The target is an HTH hxlR-type domain-containing protein from Actinomycetes.

Target sequence: MTEAVSTAVDEDDCHRILRAIAIIGIRWTGPILLAGARGARRFKEYRALVPGISDPQLTLRLKQLQERGLIARTVVPSTPVRITYALTPDGEELIAALQPLADWSGRNLRHRNA

Starting antibody Fv, with VH and VL each numbered sequentially: VH: QVQLQQSGAELVKPGASVKLSCKASGYTITDYLMYWVKQRPGQGLEWIGEIFPIVGAANFNEKFKSKATLTVDKSSSTAYMQLSSLTSEDSAVYYCTRGDDFEYWGQGTLVTVSA VL: DIQMTQSPASLSVSVGETVTITCRASENIDNQLAWYQQKQGKSPQLLVYAASNLADGVPSRFSGSGSGTQYSLKINSLQSEDFGSYYCQHDHTTPYTFGGGTKLEIK

All structures and binding outcomes described here are computational predictions, and none comes from an assay.

Round 1 mutates VL Tyr96 to Glu in CDR-L3. In the starting design, the tyrosine lies against Lys44 and Arg47 on a target helix and makes a hydrogen bond to Arg47. The mutation is predicted to be deleterious, so the starting design remains the parent sequence. The variant cannot be placed reliably on the target, which leaves its contacts unknown. A glutamate looks like a natural partner for these basic residues, but in this background its charge may not make up for the loss of the aromatic ring.

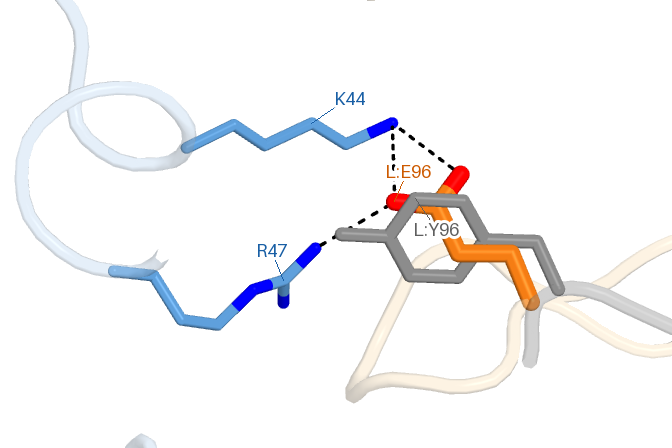
VL Tyr96 to Glu, with the old side chain in gray, the new one in orange, and target Lys44 and Arg47 in blue. Throughout, dashed lines are the polar contacts of just the one model drawn; the text follows the consensus of the predictions, so the two can differ.

Round 2 combines VH Asp31 to Asn in CDR-H1 with VL Thr93 to Asp in CDR-L3. VH Asp31 has a backbone hydrogen bond to target Arg42, while VL Thr93 only grazes target Arg47. The pair comes out behind in the prediction and is dropped. No dependable model of the complex emerges. Removing a negative charge near an arginine could be costly, but the effects of the two mutations cannot be separated.

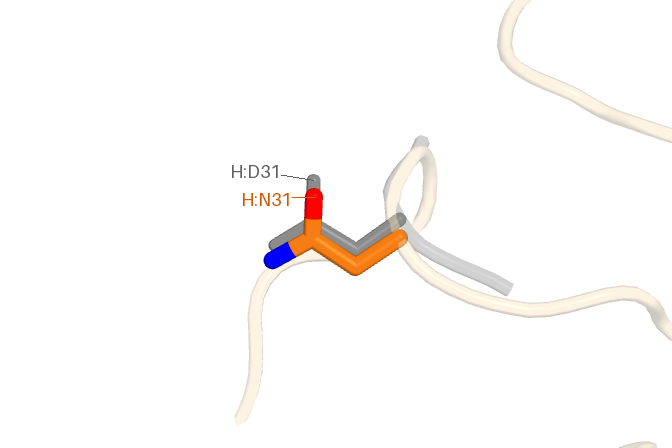
VH Asp31 to Asn, overlaid on the pose of the parent sequence, with no target residue near enough to be drawn.

In round 3, VH Asn59 in CDR-H2 is changed to Met. The asparagine makes a hydrogen bond to the backbone of target Ala48. The prediction puts this variant behind the parent sequence, which is retained. Its binding geometry is uncertain, but a methionine side chain cannot reproduce the hydrogen bonding of an amide, and that is a plausible cause.

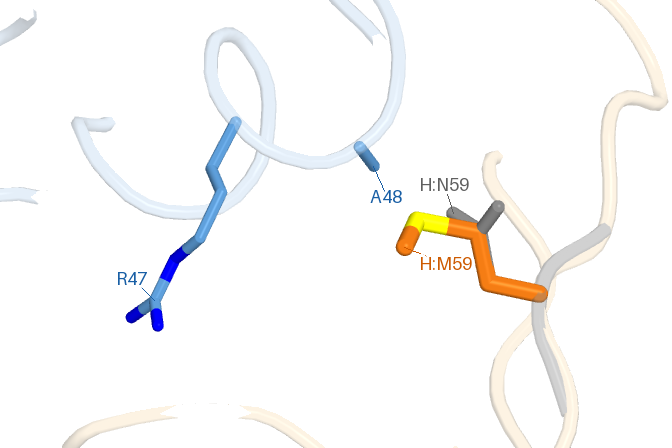
VH Asn59 to Met, overlaid on the pose of the parent sequence, beside target Arg47 and Ala48.

Round 4 pairs VH Asp101 to Tyr in CDR-H3 with VL Tyr96 to Glu. The aspartate has only marginal contact with Pro80 in a target loop, and VL Tyr96 rests on target Lys44 and Arg47, hydrogen bonding to the latter. Together the mutations are predicted to be beneficial, and both enter the parent sequence.

VH Tyr101 now sits against target Pro80, and VL Glu96 forms salt bridges with target Lys44 and Arg47. Elsewhere, VL Gln32 gains a hydrogen bond to target Asp55, and VH Tyr32 loses its hydrogen bond to target Arg42. Target Arg82 gives up both its salt bridge with VH Glu103 and its unfavorable proximity to VH Arg98. Aromatic rings pack well against proline, so the new tyrosine may steady an arrangement in which the glutamate can use its charge. The same glutamate is deleterious alone in round 1, which shows that the VH mutation matters. Whether the glutamate adds anything is open, because VH Tyr101 is not tested without it.

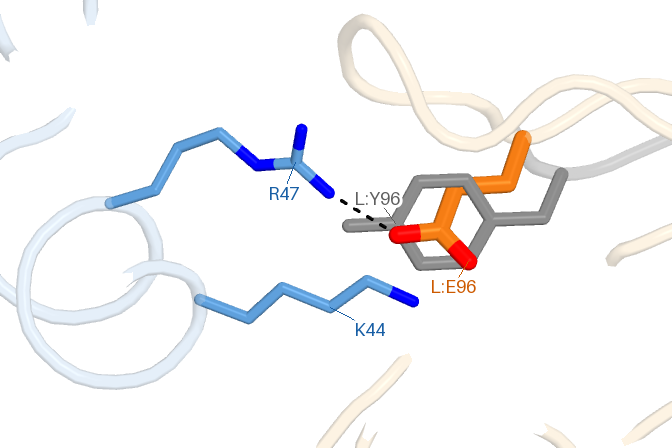
VL Tyr96 to Glu, shown with target Lys44 and Arg47.

Round 5 takes VH Tyr35 to Trp in CDR-H1, where the tyrosine just brushes target Lys44. The result is predicted to be strongly deleterious, and the tyrosine stays. There is no trustworthy structure to inspect. One possibility is that the larger indole does not fit at the base of the binding loops and disturbs the residues that receive the target lysine.

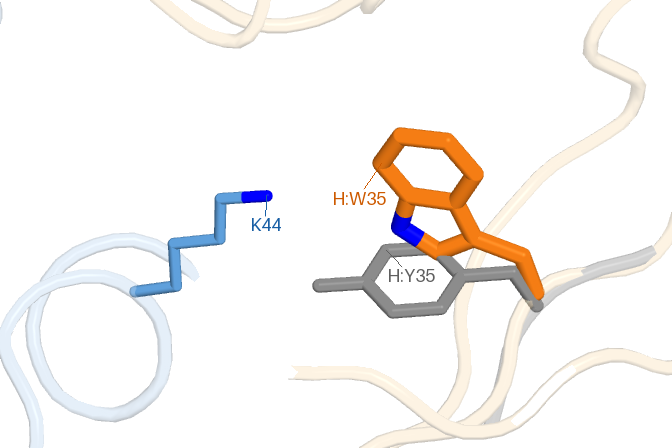
VH Tyr35 to Trp, overlaid on the pose of the parent sequence, near target Lys44.

Round 6 makes two mutations, VH Tyr101 to Phe and, in the framework, VL Tyr49 to Leu. Both tyrosines lie against target Pro80. This variant comes out behind in the prediction and is set aside. Its position on the target is unresolved. Both replacements are hydrophobic, which suggests that hydrophobicity alone is not enough around the proline, although the loss could lie in either hydroxyl group or in the VL ring.

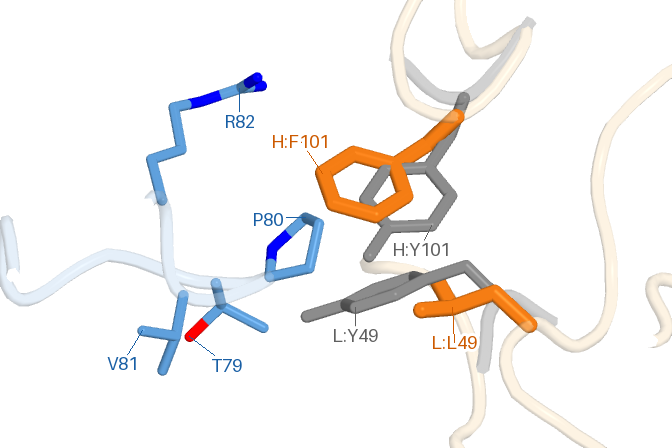
VH Tyr101 to Phe and VL Tyr49 to Leu, with target Thr79, Pro80, Val81 and Arg82.

The mutation in round 7 is VH Val55 to Met in CDR-H2. In the parent sequence, the valine nestles against target Arg38 and Leu49. Methionine falls far behind in the prediction and is not kept. The complex is too uncertain to show new contacts. A short, branched side chain probably suits this spot better than a long, flexible one, which needs more room and loses more freedom on binding.

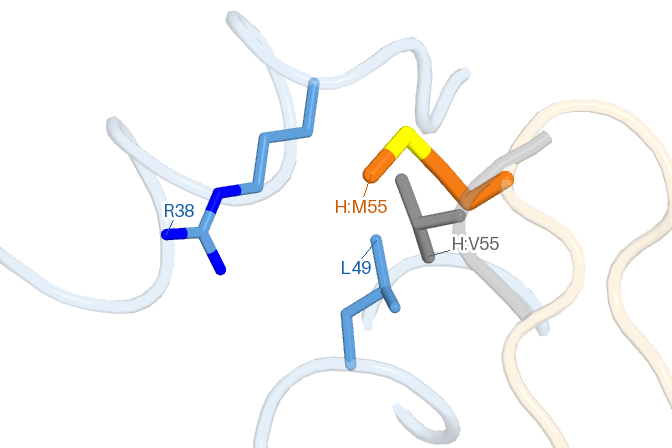
VH Val55 to Met, with target Arg38 and Leu49.

Round 8 returns to the residue that hydrogen bonds to the backbone of target Ala48, mutating VH Asn59 to His. The change is predicted to be strongly deleterious, so the asparagine remains. Again no reliable placement is found. Histidine can form hydrogen bonds, but its ring is bulkier and presents its polar atoms differently. Taken with the methionine result, this suggests that the site depends on the size and geometry of the asparagine amide.

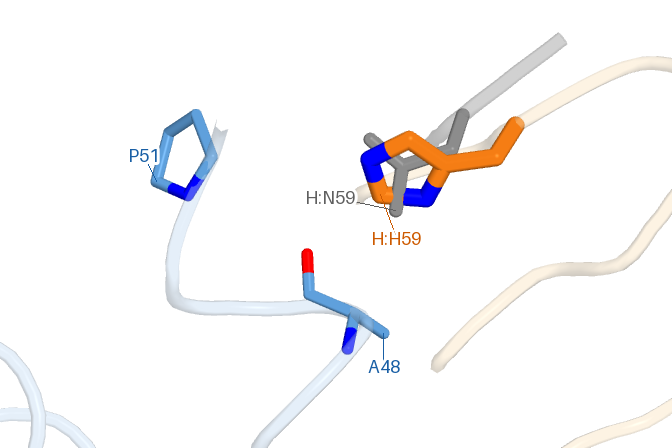
VH Asn59 to His, with target Ala48 and Pro51.

Round 9 changes VH Tyr32 to Gly in CDR-H1. At this stage the tyrosine leans on target Arg42 without a hydrogen bond. The variant comes out far ahead in the prediction and becomes the parent sequence.

VH Gly32 makes a backbone hydrogen bond to target Glu45, and the neighboring VH Asp31 gains salt bridges with target Arg42 and Arg82. VH Arg98 also ends up near target Arg42, a pairing of like charges that is apparently outweighed. Removing the ring probably lets the loop approach the target and frees the arginines to pair with the aspartate, and the flexibility of glycine may help too. On this reading, a side chain can make a contact of its own while blocking better ones.

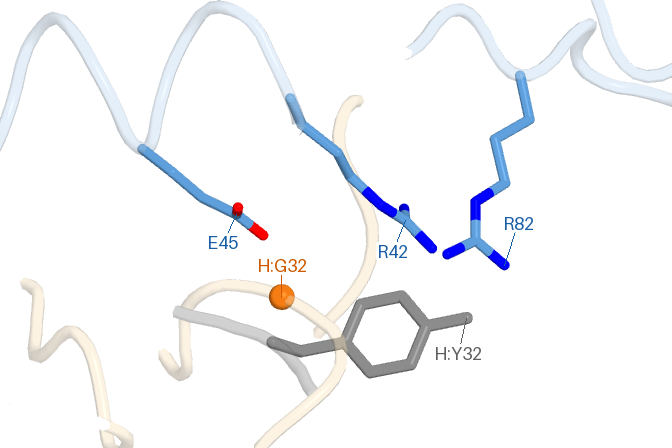
VH Tyr32 to Gly, with target Arg42, Glu45 and Arg82.

Round 10 joins VH Glu50 to Ser in CDR-H2 with VH Tyr101 to Trp. The glutamate scarcely reaches target Ala48, and the tyrosine rests on target Pro80. The combination is predicted to be deleterious, and neither mutation is carried forward. VH Trp101 still covers the proline, while VH Ser50 has no consistent contact with the target. Around target Lys44, VH Tyr35 gains packing and a hydrogen bond, and VL Asp91 loses its packing. The cost could come from that rearrangement, from the lost negative charge or from the bulkier ring, and the contacts do not settle which.

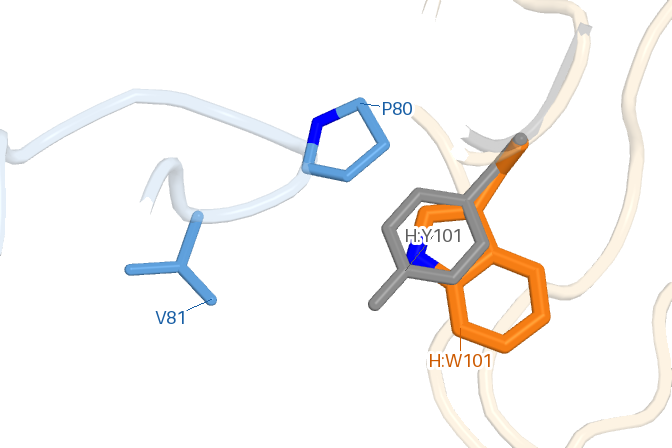
VH Tyr101 to Trp, with target Pro80 and Val81.

Round 11 tests VH Phe52 to Lys in CDR-H2 alongside VH Tyr101 to Val. The phenylalanine spreads over target Gly39, Ala40, Glu45 and Leu49, and the tyrosine meets target Pro80. In the prediction the pair lands far behind, leaving the parent sequence as it is. No convincing bound arrangement is obtained. Lysine puts a charge on a largely nonpolar patch, and valine offers the proline much less surface, so either or both could be responsible.

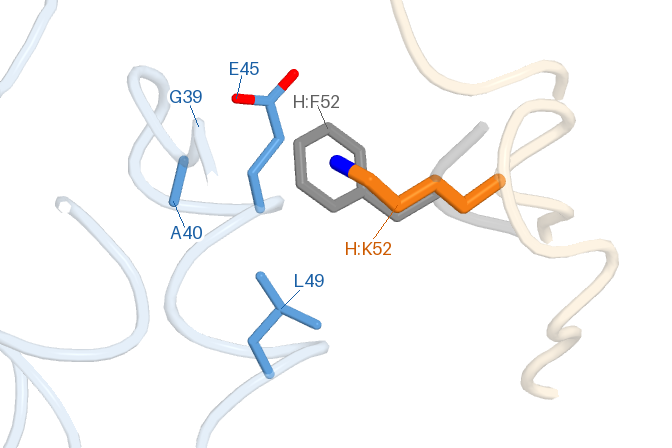
VH Phe52 to Lys, with target Gly39, Ala40, Glu45 and Leu49.

Round 12 mutates VL Asp56 to Tyr in CDR-L2 and VL Asp91 to Gln in CDR-L3. VL Asp56 sits against target Thr79. VL Asp91 lies along target Lys44, forms a salt bridge with it and has a backbone hydrogen bond to target Arg47. The predicted effect is deleterious, and both aspartates are retained. VL Tyr56 only skims the threonine, and VL Gln91 keeps the backbone bond but loses its hold on the lysine. The missing salt bridge is a likely cause, though neither mutation is tested alone.

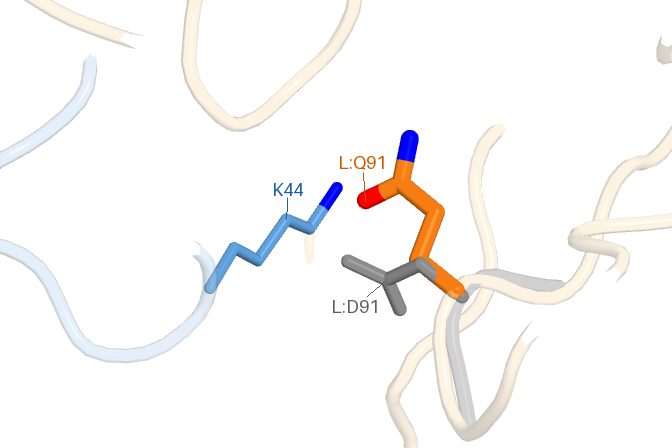
VL Asp91 to Gln, with target Lys44.

Round 13 shortens VL Gln32 to Asn in CDR-L1. The glutamine makes a hydrogen bond to target Asp55. The mutation is predicted to be neutral, and the parent sequence is unchanged. The asparagine hardly reaches the aspartate and the hydrogen bond disappears, which suggests that this bond contributes little, perhaps because water can replace it.

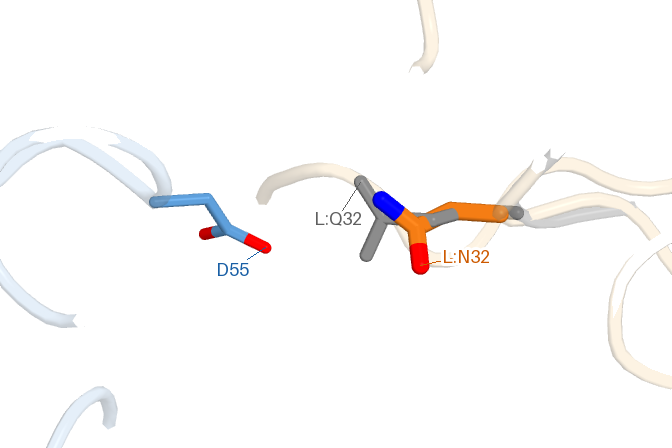
VL Gln32 to Asn, with target Asp55.

Round 14 changes VL Thr93 to Gly in CDR-L3, where the threonine has only a glancing contact with target Arg47. This variant comes out ahead in the prediction and is adopted as the parent sequence. VL Gly93 makes a backbone hydrogen bond to target Asp55, and the adjacent VL His92 now rests against target Pro56. As in CDR-H1, removing a side chain appears to let the loop settle closer, so that both its backbone and a neighboring residue find partners.

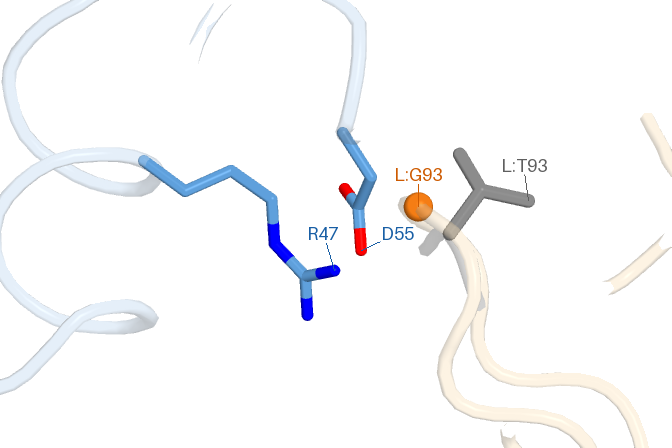
VL Thr93 to Gly, with target Arg47 and Asp55.

Round 15 takes VL Gln32 to Lys, again replacing the side chain that hydrogen bonds to target Asp55. The prediction puts it about level with the parent sequence, so the glutamine stays. VL Lys32 forms a salt bridge with the aspartate, and VH Asp31 is no longer close to the like charge of target Glu45. Both changes look favorable, so the contacts do not explain the lack of gain. With asparagine also neutral, the side chain at this position seems to have little influence.

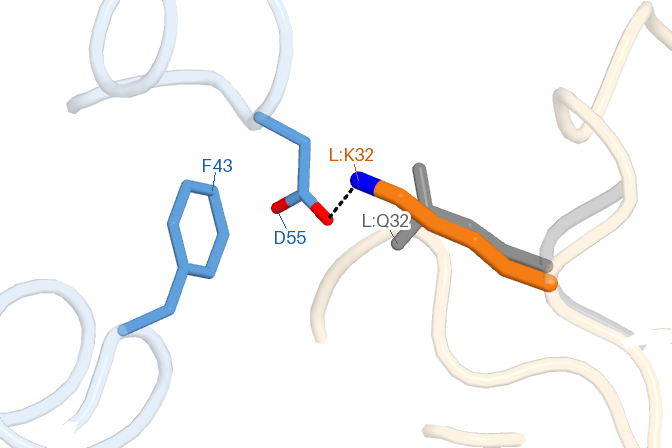
VL Gln32 to Lys, with target Phe43 and Asp55.

The best design overall is the one from round 14, which carries VH Tyr32 to Gly, VH Asp101 to Tyr, VL Thr93 to Gly and VL Tyr96 to Glu. It comes out far ahead of the starting design in the prediction, and its interface is modelled with confidence.

Final sequence: VH: QVQLQQSGAELVKPGASVKLSCKASGYTITDGLMYWVKQRPGQGLEWIGEIFPIVGAANFNEKFKSKATLTVDKSSSTAYMQLSSLTSEDSAVYYCTRGDYFEYWGQGTLVTVSA VL: DIQMTQSPASLSVSVGETVTITCRASENIDNQLAWYQQKQGKSPQLLVYAASNLADGVPSRFSGSGSGTQYSLKINSLQSEDFGSYYCQHDHGTPETFGGGTKLEIK

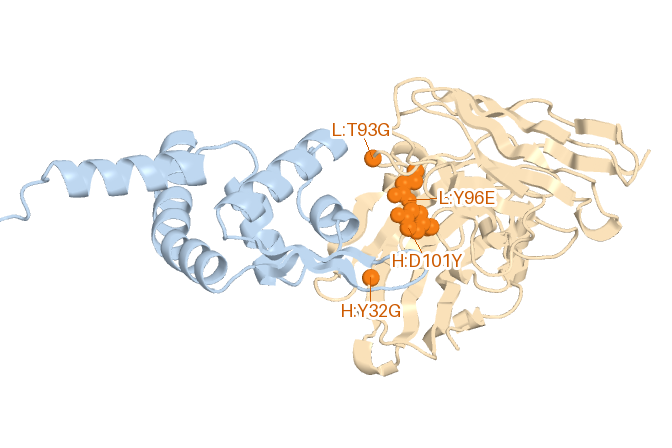
The whole final complex, with the target in pale blue, the binder in pale orange and the side chains that differ from the start as orange spheres.

Against this target, the predictions favor acidic side chains facing its basic residues. VL Asp91 and VL Glu96 pair with target Lys44, and the glutamate also reaches Arg47, although it is accepted only alongside VH Tyr101. VH Asp31 and VH Asp100 pair with target Arg42, and the former also reaches Arg82. Around these charges, the predictions favor closely fitted side chains: the aromatic VH Phe52 over target Gly39, Ala40, Glu45 and Leu49, the compact VH Val55 against Arg38 and Leu49, and the amide of VH Asn59 at the Ala48 backbone. Target Pro80 is best served by VH Tyr101 and VL Tyr49, though replacements for these and for VH Phe52 are tested only in pairs.

The clearest predicted gains from single mutations come from glycine at VH position 32 and VL position 93, where the loops make backbone hydrogen bonds to target Glu45 and Asp55. VL position 32 tolerates Gln, Asn or Lys about equally. The changes the predictions disfavor are larger side chains at VH positions 35, 55 and 59, and combinations that strip aromatic rings from the nonpolar patches or remove acidic partners from target Arg42 and Lys44.